Interviewer: What is the target?

Designer: A MoaD/ThiS family protein from Robiginitomaculaceae, possibly just one domain of it.

Interviewer: And the site?

Designer: A helical patch and its neighboring loops, facing a nanobody. The structures and outcomes here are computed estimates, and none is a measurement.

Interviewer: The target sequence is: MQNIQVEFFGRISDRMGSKRFCDLDSAGMTVGQLRARLANDYEYDELLKPSIRPVINDVMVPEDTVISSQDRVAFFSPLSGG

The starting nanobody is: EVQLVESGGGLVQAGGSLRLSCVASGIGADLKVMAWYRQPPGNERDWVATIGGRSTYYADSVKGRFTVSRDNAKNTLYLQMNSLEPEDTATYYCWDQLRDIWGQGTLVTVSS

A model of the two together, with the target as the first chain:
């Protein structure tokens, strides 16, 4: 299974960096699952805040949106303090 | 495969309290990133609370009244609901966000 690039914008990039490559599950993975995996694997619960918005191909998407290997995935934190 | 079973729902008067449980079972069952959702009658499923490794987050409508917690020794997620209002009437579901697994739900009815 191919990796996808995941970008991080706002305060969350301080911990996650501006981008990471993540493996997609062979059975399909939703953006909500990806968020949970990243929060768990990097011990960074901040990603679980409701204010952190998932975006696929520049469109905000629901948590249950399935990610394809060609998608551009990002997580945005709101502007606060920064 | 991991399965989730909610319990603890029932009929309660406004101002009352209930504690919901969600027990995870199966090979590899452990609780990591978990959430509670609720579906009021005739409405869509709404987010209630999330618990990660160390942090909890709550919908504004339940903040200060509901507490999510976890007992890893029992593979059980809890939702303590205090100061219940009729608007809290819903079927409550637990969600294993990491595995994308939902329970069957437990009905909470809050009478005025």
């Amino acid at each position: 299974m191919q990796n996808i690039q995941v970008e991080f914008f706002g305060r969350i990039s301080d911990r996650m960096g501006s981008k990471r490559f993540c493996d997609l599950d062979s059975a399909g993975m939703t953006v909500g699952q990806l968020r949970a995996r990243l929060a768990n694997d990097y011990e960074y619960d901040e990603l679980l805040k409701p204010s952190i918005r998932p975006v696929i191909n520049d469109v905000m998407v629901p948590e249950d949106t399935v990610i394809s290997s060609q998608d551009r995935v990002a997580f945005f934190s709101p502007l606060s303090g920064g | 495969e991991v399965q989730l079973v909610e319990s603890g729902g029932g009929l309660v008067q406004a101002g009352g309290s209930l504690r919901l449980s969600c027990v995870a079972s199966g090979i590899g069952a452990d609780l990591k990133v978990m959430a509670w959702y609720r579906q009021p009658p005739g409405n869509e499923r709404d987010w209630v609370a999330t618990i990660g490794g160390r942090s909890t987050y709550y919908a504004d409508s339940v903040k200060g009244r509901f507490t999510v917690s976890r007992d890893n020794a029992k593979n059980t997620l809890y939702l303590q609901m205090n100061s219940l209002e009729p608007e809290d009437t819903a079927t409550y579901y637990c969600w294993d966000q990491l595995r994308d697994i939902w329970g069957q739900g437990t009905l909470v009815t809050v009478s005025s």

Numbering is sequential along each chain, not by an antibody scheme, and all mutations are in the nanobody. What happens with Val33Phe, Arg54His and Leu98Asn?

Designer: In CDR1, Val33 rests on target Ala36 and Leu48. In CDR2, Arg54's backbone hydrogen-bonds to target Asp45. In CDR3, Leu98 lies against target Ala36 and Arg37, its backbone bonded to Gln33. The trial gives a large predicted loss, with no reliable pose. Crowding at 33 or lost nonpolar contact at 98 could contribute.

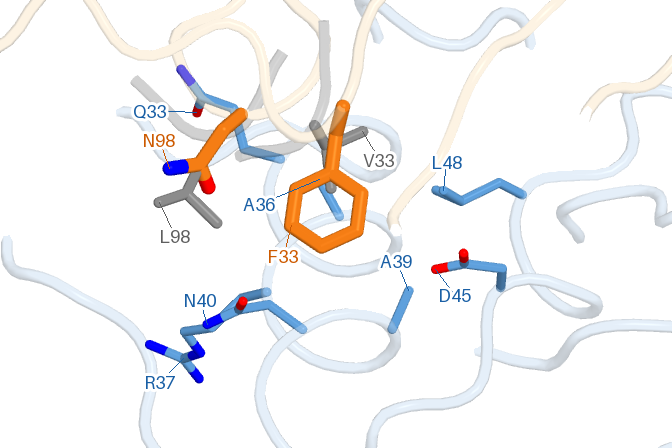
Val33Phe and Leu98Asn near target Ala36, Arg37 and Leu48, with old side chains gray, new ones orange and target residues blue. Dashes in these pictures mark polar contacts in a single prediction; the text goes by what most predictions agree on, which may be fewer bonds.

Interviewer: What about Gly52Ser, Ser55Asp and Tyr57Thr, all in CDR2?

Designer: Gly52 grazes target Asp45 and Leu48, and Ser55 hydrogen-bonds to Asp45. Tyr57 bonds to Asp45's backbone and covers Leu48, Lys49 and Pro50. Predicted binding is much weaker, and the placement is uncertain. An acid beside Asp45 is one suspect among the three.

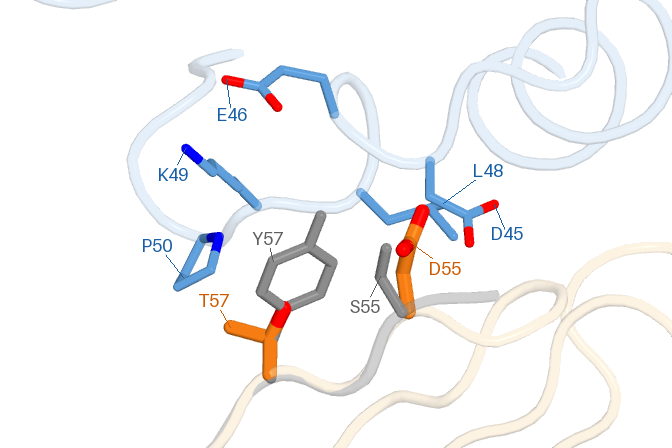
Tyr57Thr and Ser55Asp, overlaid on the parent pose, near target Asp45, Leu48 and Lys49.

Interviewer: And Val33Leu alone?

Designer: Valine touches target Ala36 and Leu48. Replacing it brings a predicted loss. Leucine also reaches Asn40, but binder Tyr57 leaves target Leu48 and Pro50, and binder Arg54 nears the like-charged target Arg15. The longer side chain may shift the whole fit.

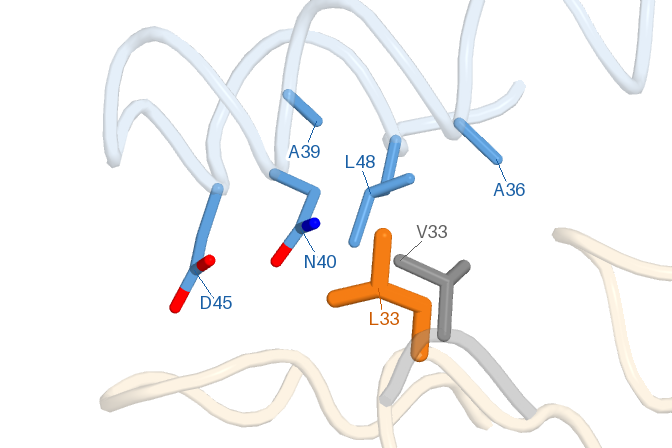
Val33Leu beside target Ala36, Asn40 and Leu48.

Interviewer: How do Thr50Val and Gly53Lys fare?

Designer: Both are in CDR2, where Thr50 meets target Leu48 and Gly53's backbone bonds to target Asp45. The predicted loss is large. No dependable pose emerges, so contacts cannot explain it.

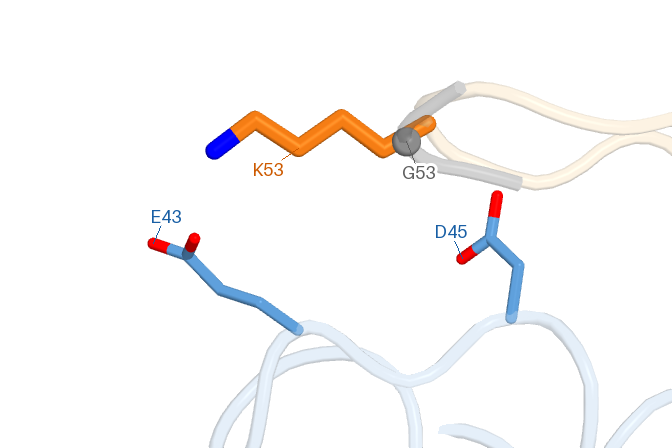
Gly53Lys near target Glu43 and Asp45.

Interviewer: Arg54Met with Ser55Asp?

Designer: Both original residues hold target Asp45 through their backbones, and Ser55 adds its hydroxyl. Predicted binding falls sharply. The backbone bonds survive, but the hydroxyl's bond is gone and Asp55 sits close to Asp45. Repulsion is plausible, and removing arginine's positive charge may compound it.

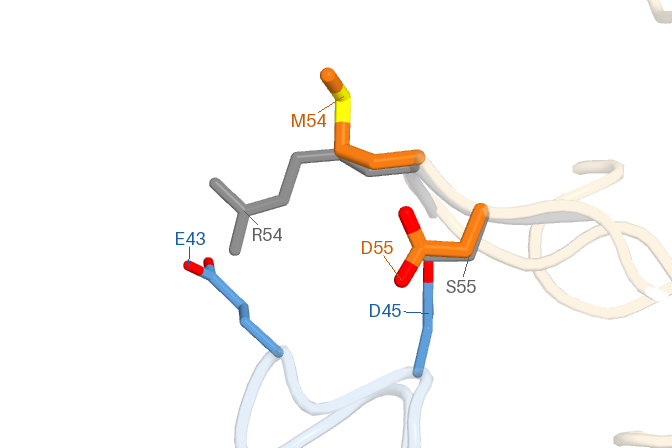
Ser55Asp and Arg54Met beside target Glu43 and Asp45.

Interviewer: Take Gly53Lys, Tyr57Leu and Gln97Met.

Designer: Gly53 and Tyr57 both bond to target Asp45, with the tyrosine also spanning Leu48 to Pro50. Gln97, in CDR3, touches target Ala36 and bonds to Gly32's backbone. This is a predicted gain, and it becomes the parent sequence. Lys53 keeps the backbone bond, meets target Asn40 and forms a salt bridge with Glu43. Leu57 rests on Leu48 and Lys49, while Met97 only brushes the target. Pairing opposite charges may help, though no mutation is isolated.

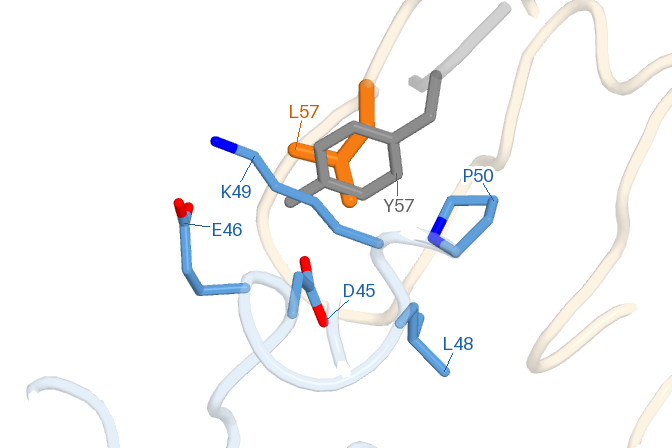
Tyr57Leu beside target Asp45, Leu48, Lys49 and Pro50.

Interviewer: What do Ser55Ala and Leu98Met do?

Designer: Ser55's hydroxyl bonds to target Asp45, and Leu98 sits on target Ala36 and Arg37. Predicted binding is far weaker. Methionine keeps those contacts and adds Asn40, which binder Val33 stops touching. Alanine cannot make the side-chain hydrogen bond, a likely cost.

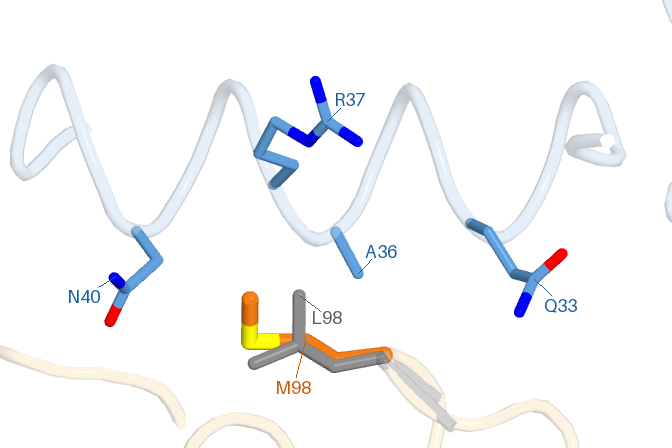
Leu98Met near target Gln33, Ala36, Arg37 and Asn40.

Interviewer: And Ser55Lys with Leu98Glu?

Designer: Again the serine holds target Asp45 and the leucine covers Ala36 and Arg37. A large predicted loss follows, without a credible pose. Opposite charges are nearby for both new residues, but perhaps size and shape matter more here.

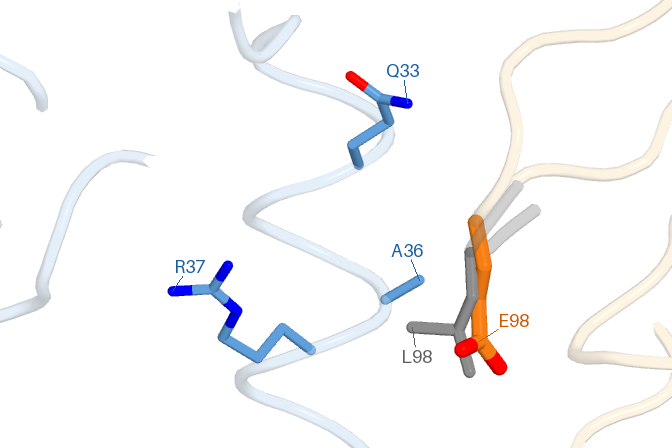
Leu98Glu near target Gln33, Ala36 and Arg37.

Interviewer: Lys53Glu and Leu98Tyr?

Designer: Lys53 pairs with target Glu43, and Leu98 lies on the target helix. Predicted binding drops steeply, and no pose is trustworthy. Glutamate would face another acid, and tyrosine may be too bulky.

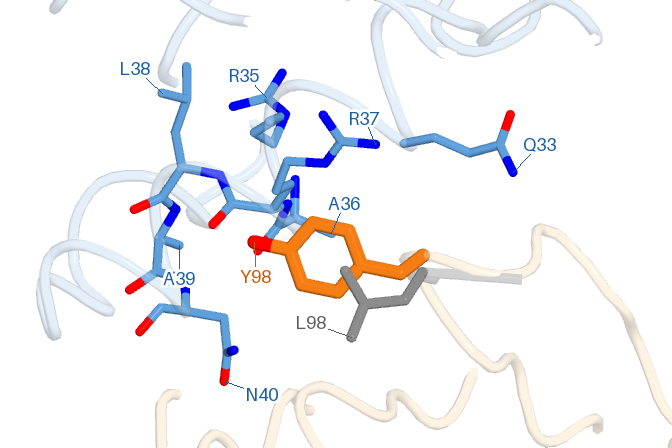
Leu98Tyr, overlaid on the parent pose, near target Gln33, Ala36 and Arg37.

Interviewer: How about Asp30Ser and Thr50Val?

Designer: Asp30, in CDR1, has no lasting target contact, while Thr50 touches target Leu48. Predicted binding is stronger, so both enter the parent sequence. Ser30 stays out of contact, Val50 remains on Leu48, and binder Leu57 trades Leu48 for target Glu46. Swapping a hydroxyl for a methyl may suit the leucine, or shedding negative charge may help. Val50 and Lys53 together gave a large predicted loss earlier, so their surroundings seem to matter.

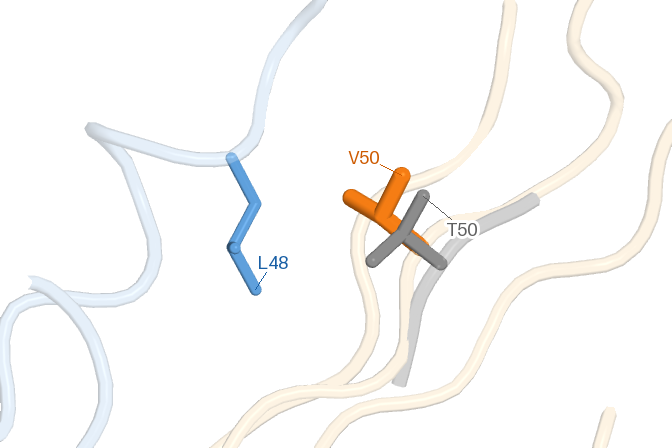
Thr50Val beside target Leu48.

Interviewer: What does Asp100Asn do by itself?

Designer: Asp100, in CDR3, leans on target Gln33. The mutation yields a predicted gain and is carried forward. Asparagine touches the same residue, so contacts do not explain it. A neutral amide may be easier to bury than a charged carboxylate.

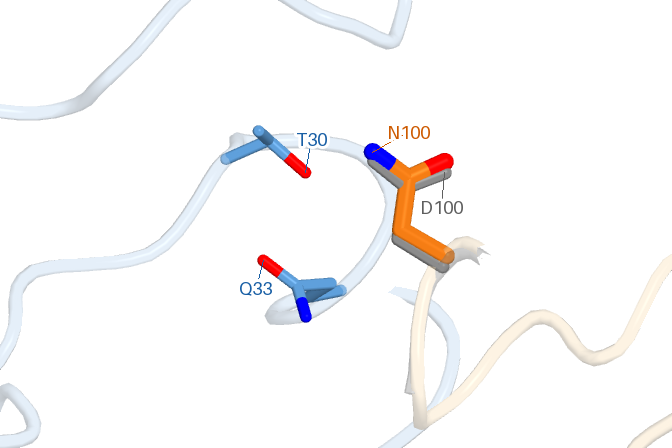
Asp100Asn near target Thr30 and Gln33.

Interviewer: Leu98Phe with Arg99Asn?

Designer: Leu98 contacts target Gln33, Ala36 and Arg37, and Arg99 just skims Gln33. The result is a large predicted loss. Phenylalanine extends to Asn40, Asn99 still only skims Gln33, and the binder's framework Trp47 loses target Lys49. The ring might tilt the nanobody, though the lost arginine could also matter.

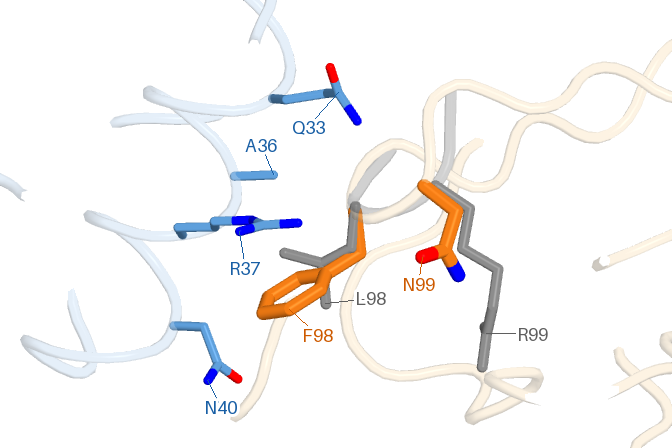
Leu98Phe and Arg99Asn near target Gln33, Ala36, Arg37 and Asn40.

Interviewer: And Val33Leu in this parent sequence?

Designer: Val33 now nestles among target Ala36, Asn40 and Leu48. Predicted binding is much weaker. Leucine loses Ala36 and binder Leu57 loses target Glu46, although binder Lys53 gains a bond to Asn40's backbone. Both trials of this mutation suggest a space sized for valine.

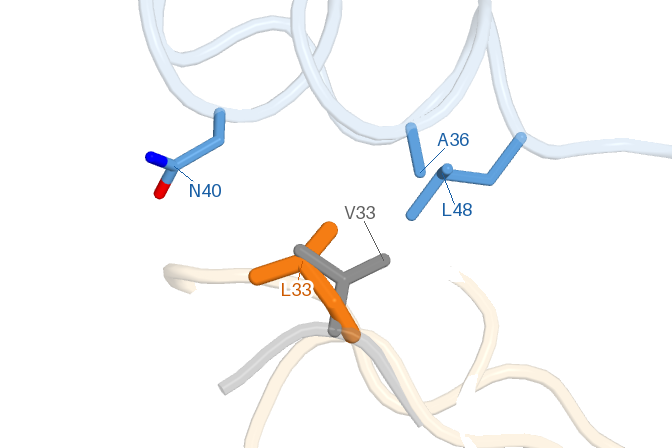
Val33Leu among target Ala36, Asn40 and Leu48.

Interviewer: What about Gly52Ser, Lys53Arg and Ser55Gly?

Designer: Gly52 lightly touches target Asp45 and Leu48, Lys53 pairs with Glu43, and Ser55 bonds to Asp45. Together they give a predicted loss. Ser52 bonds to Asp45, but positions 53 and 55 disengage, and binder Arg54 switches its salt bridge from Glu43 to Asp45. The new bonds apparently cannot replace the loop's former grip.

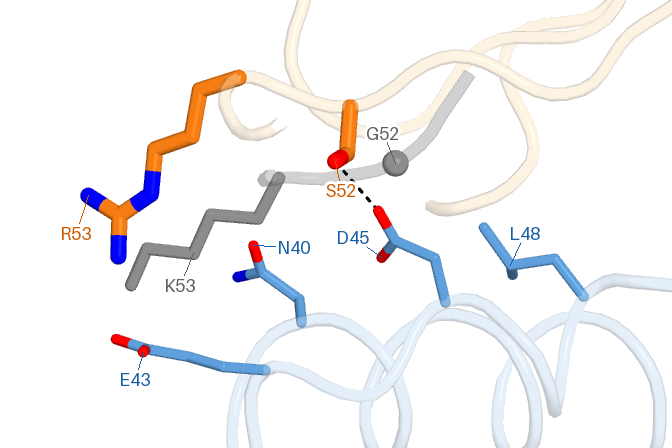
Lys53Arg and Gly52Ser near target Asn40, Glu43 and Asp45.

Interviewer: Lys53Arg with Leu57Tyr?

Designer: Lys53 meets target Asn40, Glu43 and Asp45, while Leu57 lies along Asp45, Glu46 and Lys49. The predicted loss is large. Yet both replacements keep those contacts, and arginine adds a hydrogen bond to Asn40. Binder Val33, Trp47 and Arg54 lose some packing as other residues gain it, so the contacts offer no clear explanation.

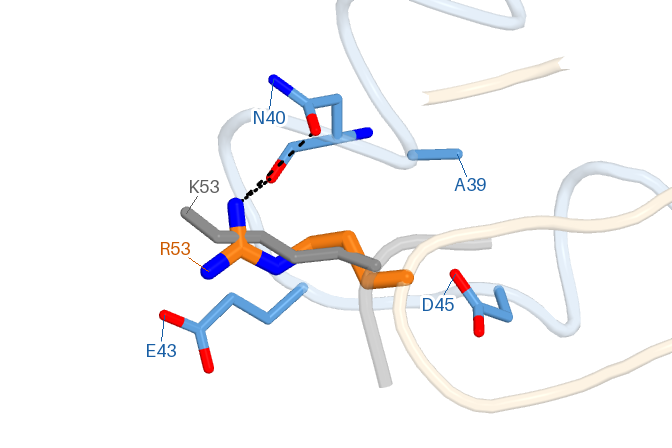
Lys53Arg beside target Asn40, Glu43 and Asp45.

Interviewer: And Leu57Ile?

Designer: Leucine rests on target Asp45, Glu46 and Lys49. Predicted binding is essentially unchanged, and the parent sequence stays. Isoleucine covers the same residues, with a little packing lost at binder Trp47 and Lys53. Either branching seems to fit.

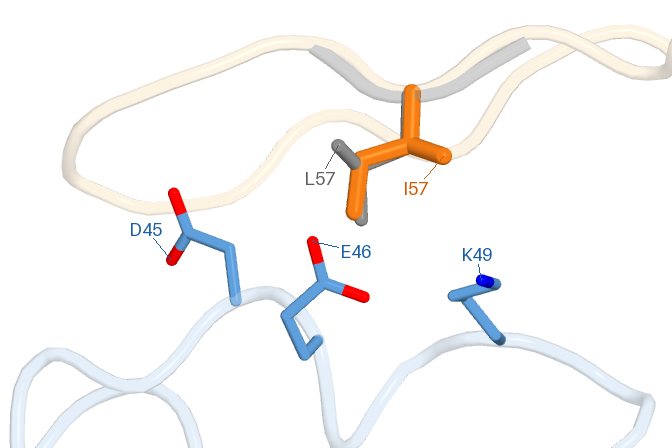
Leu57Ile along target Asp45, Glu46 and Lys49.

Interviewer: What does Leu98Ser do?

Designer: Leu98 covers target Ala36 and Arg37. This single mutation causes a large predicted loss and leaves the pose unresolved. Serine is probably too small and polar to cover the alanine's methyl and the arginine's carbon chain.

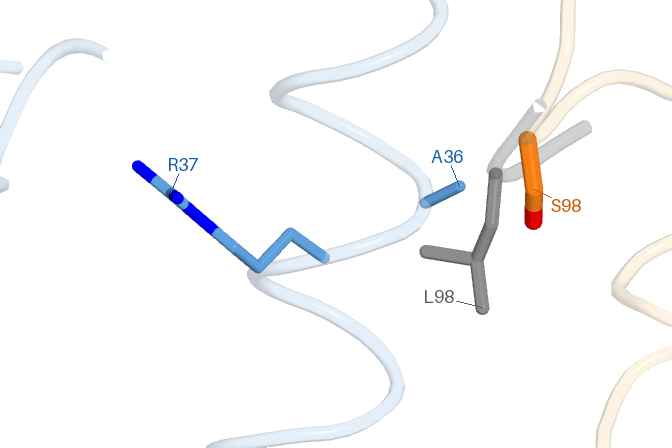
Leu98Ser near target Ala36 and Arg37.

Interviewer: And Leu98Tyr with Asn100Gln?

Designer: Both original residues contact target Gln33, and Leu98 also lies on Ala36 and Arg37. Predicted binding is far weaker, with no convincing pose. Both replacements are larger and may crowd the helix, but their effects cannot be separated.

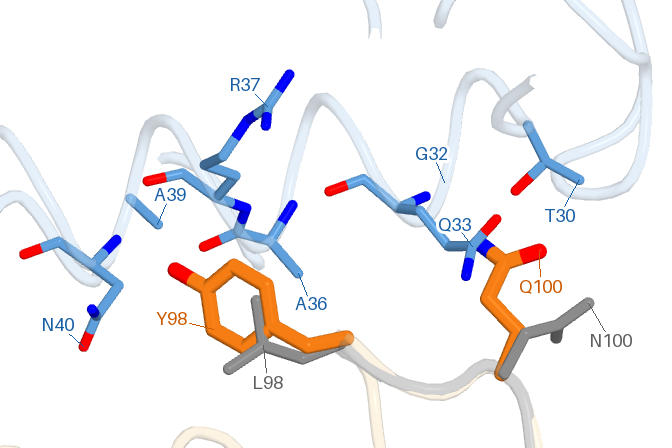
Leu98Tyr and Asn100Gln, overlaid on the parent pose, near target Gln33, Ala36 and Arg37.

Interviewer: Which design comes out best?

Designer: The one carrying Asp30Ser, Thr50Val, Gly53Lys, Tyr57Leu, Gln97Met and Asp100Asn. Its predicted binding is much stronger than the starting nanobody's, and its modelled interface is confident.

Its sequence is: EVQLVESGGGLVQAGGSLRLSCVASGIGASLKVMAWYRQPPGNERDWVAVIGKRSTLYADSVKGRFTVSRDNAKNTLYLQMNSLEPEDTATYYCWDMLRNIWGQGTLVTVSS

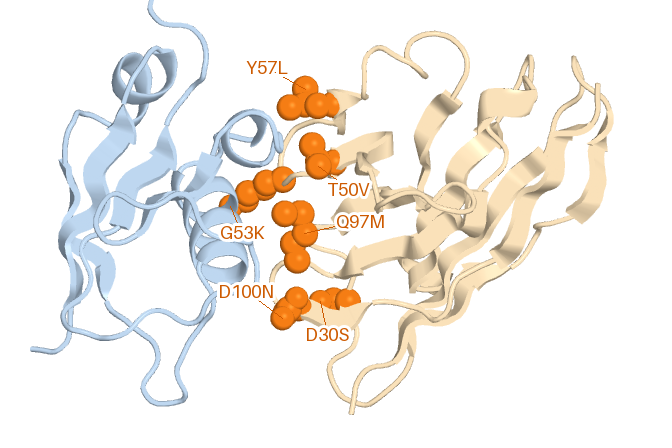
The final complex, with the target pale blue, the binder pale orange and side chains that differ from the start as orange spheres.

Interviewer: What does this target want from a binder?

Designer: The predictions favor closely fitting nonpolar side chains beside a polar grip on its acids. Binder Val33, Val50 and Met97 gather around target Leu48, Leu98 covers Ala36 and Arg37, and Trp47 meets Lys49 and Pro50. Leucine or isoleucine suits binder position 57, and neutral asparagine suits 100. In CDR2, Lys53 and Arg54 pair with target Glu43, while the backbone from 53 to 55 and Ser55's hydroxyl hold target Asp45.

They disfavor enlarging binder Val33, putting acids at 53 or 55, and replacing Ser55 or Leu98. Of those warnings, only Val33Leu and Leu98Ser rest on single mutations, while the others are inferred from combinations.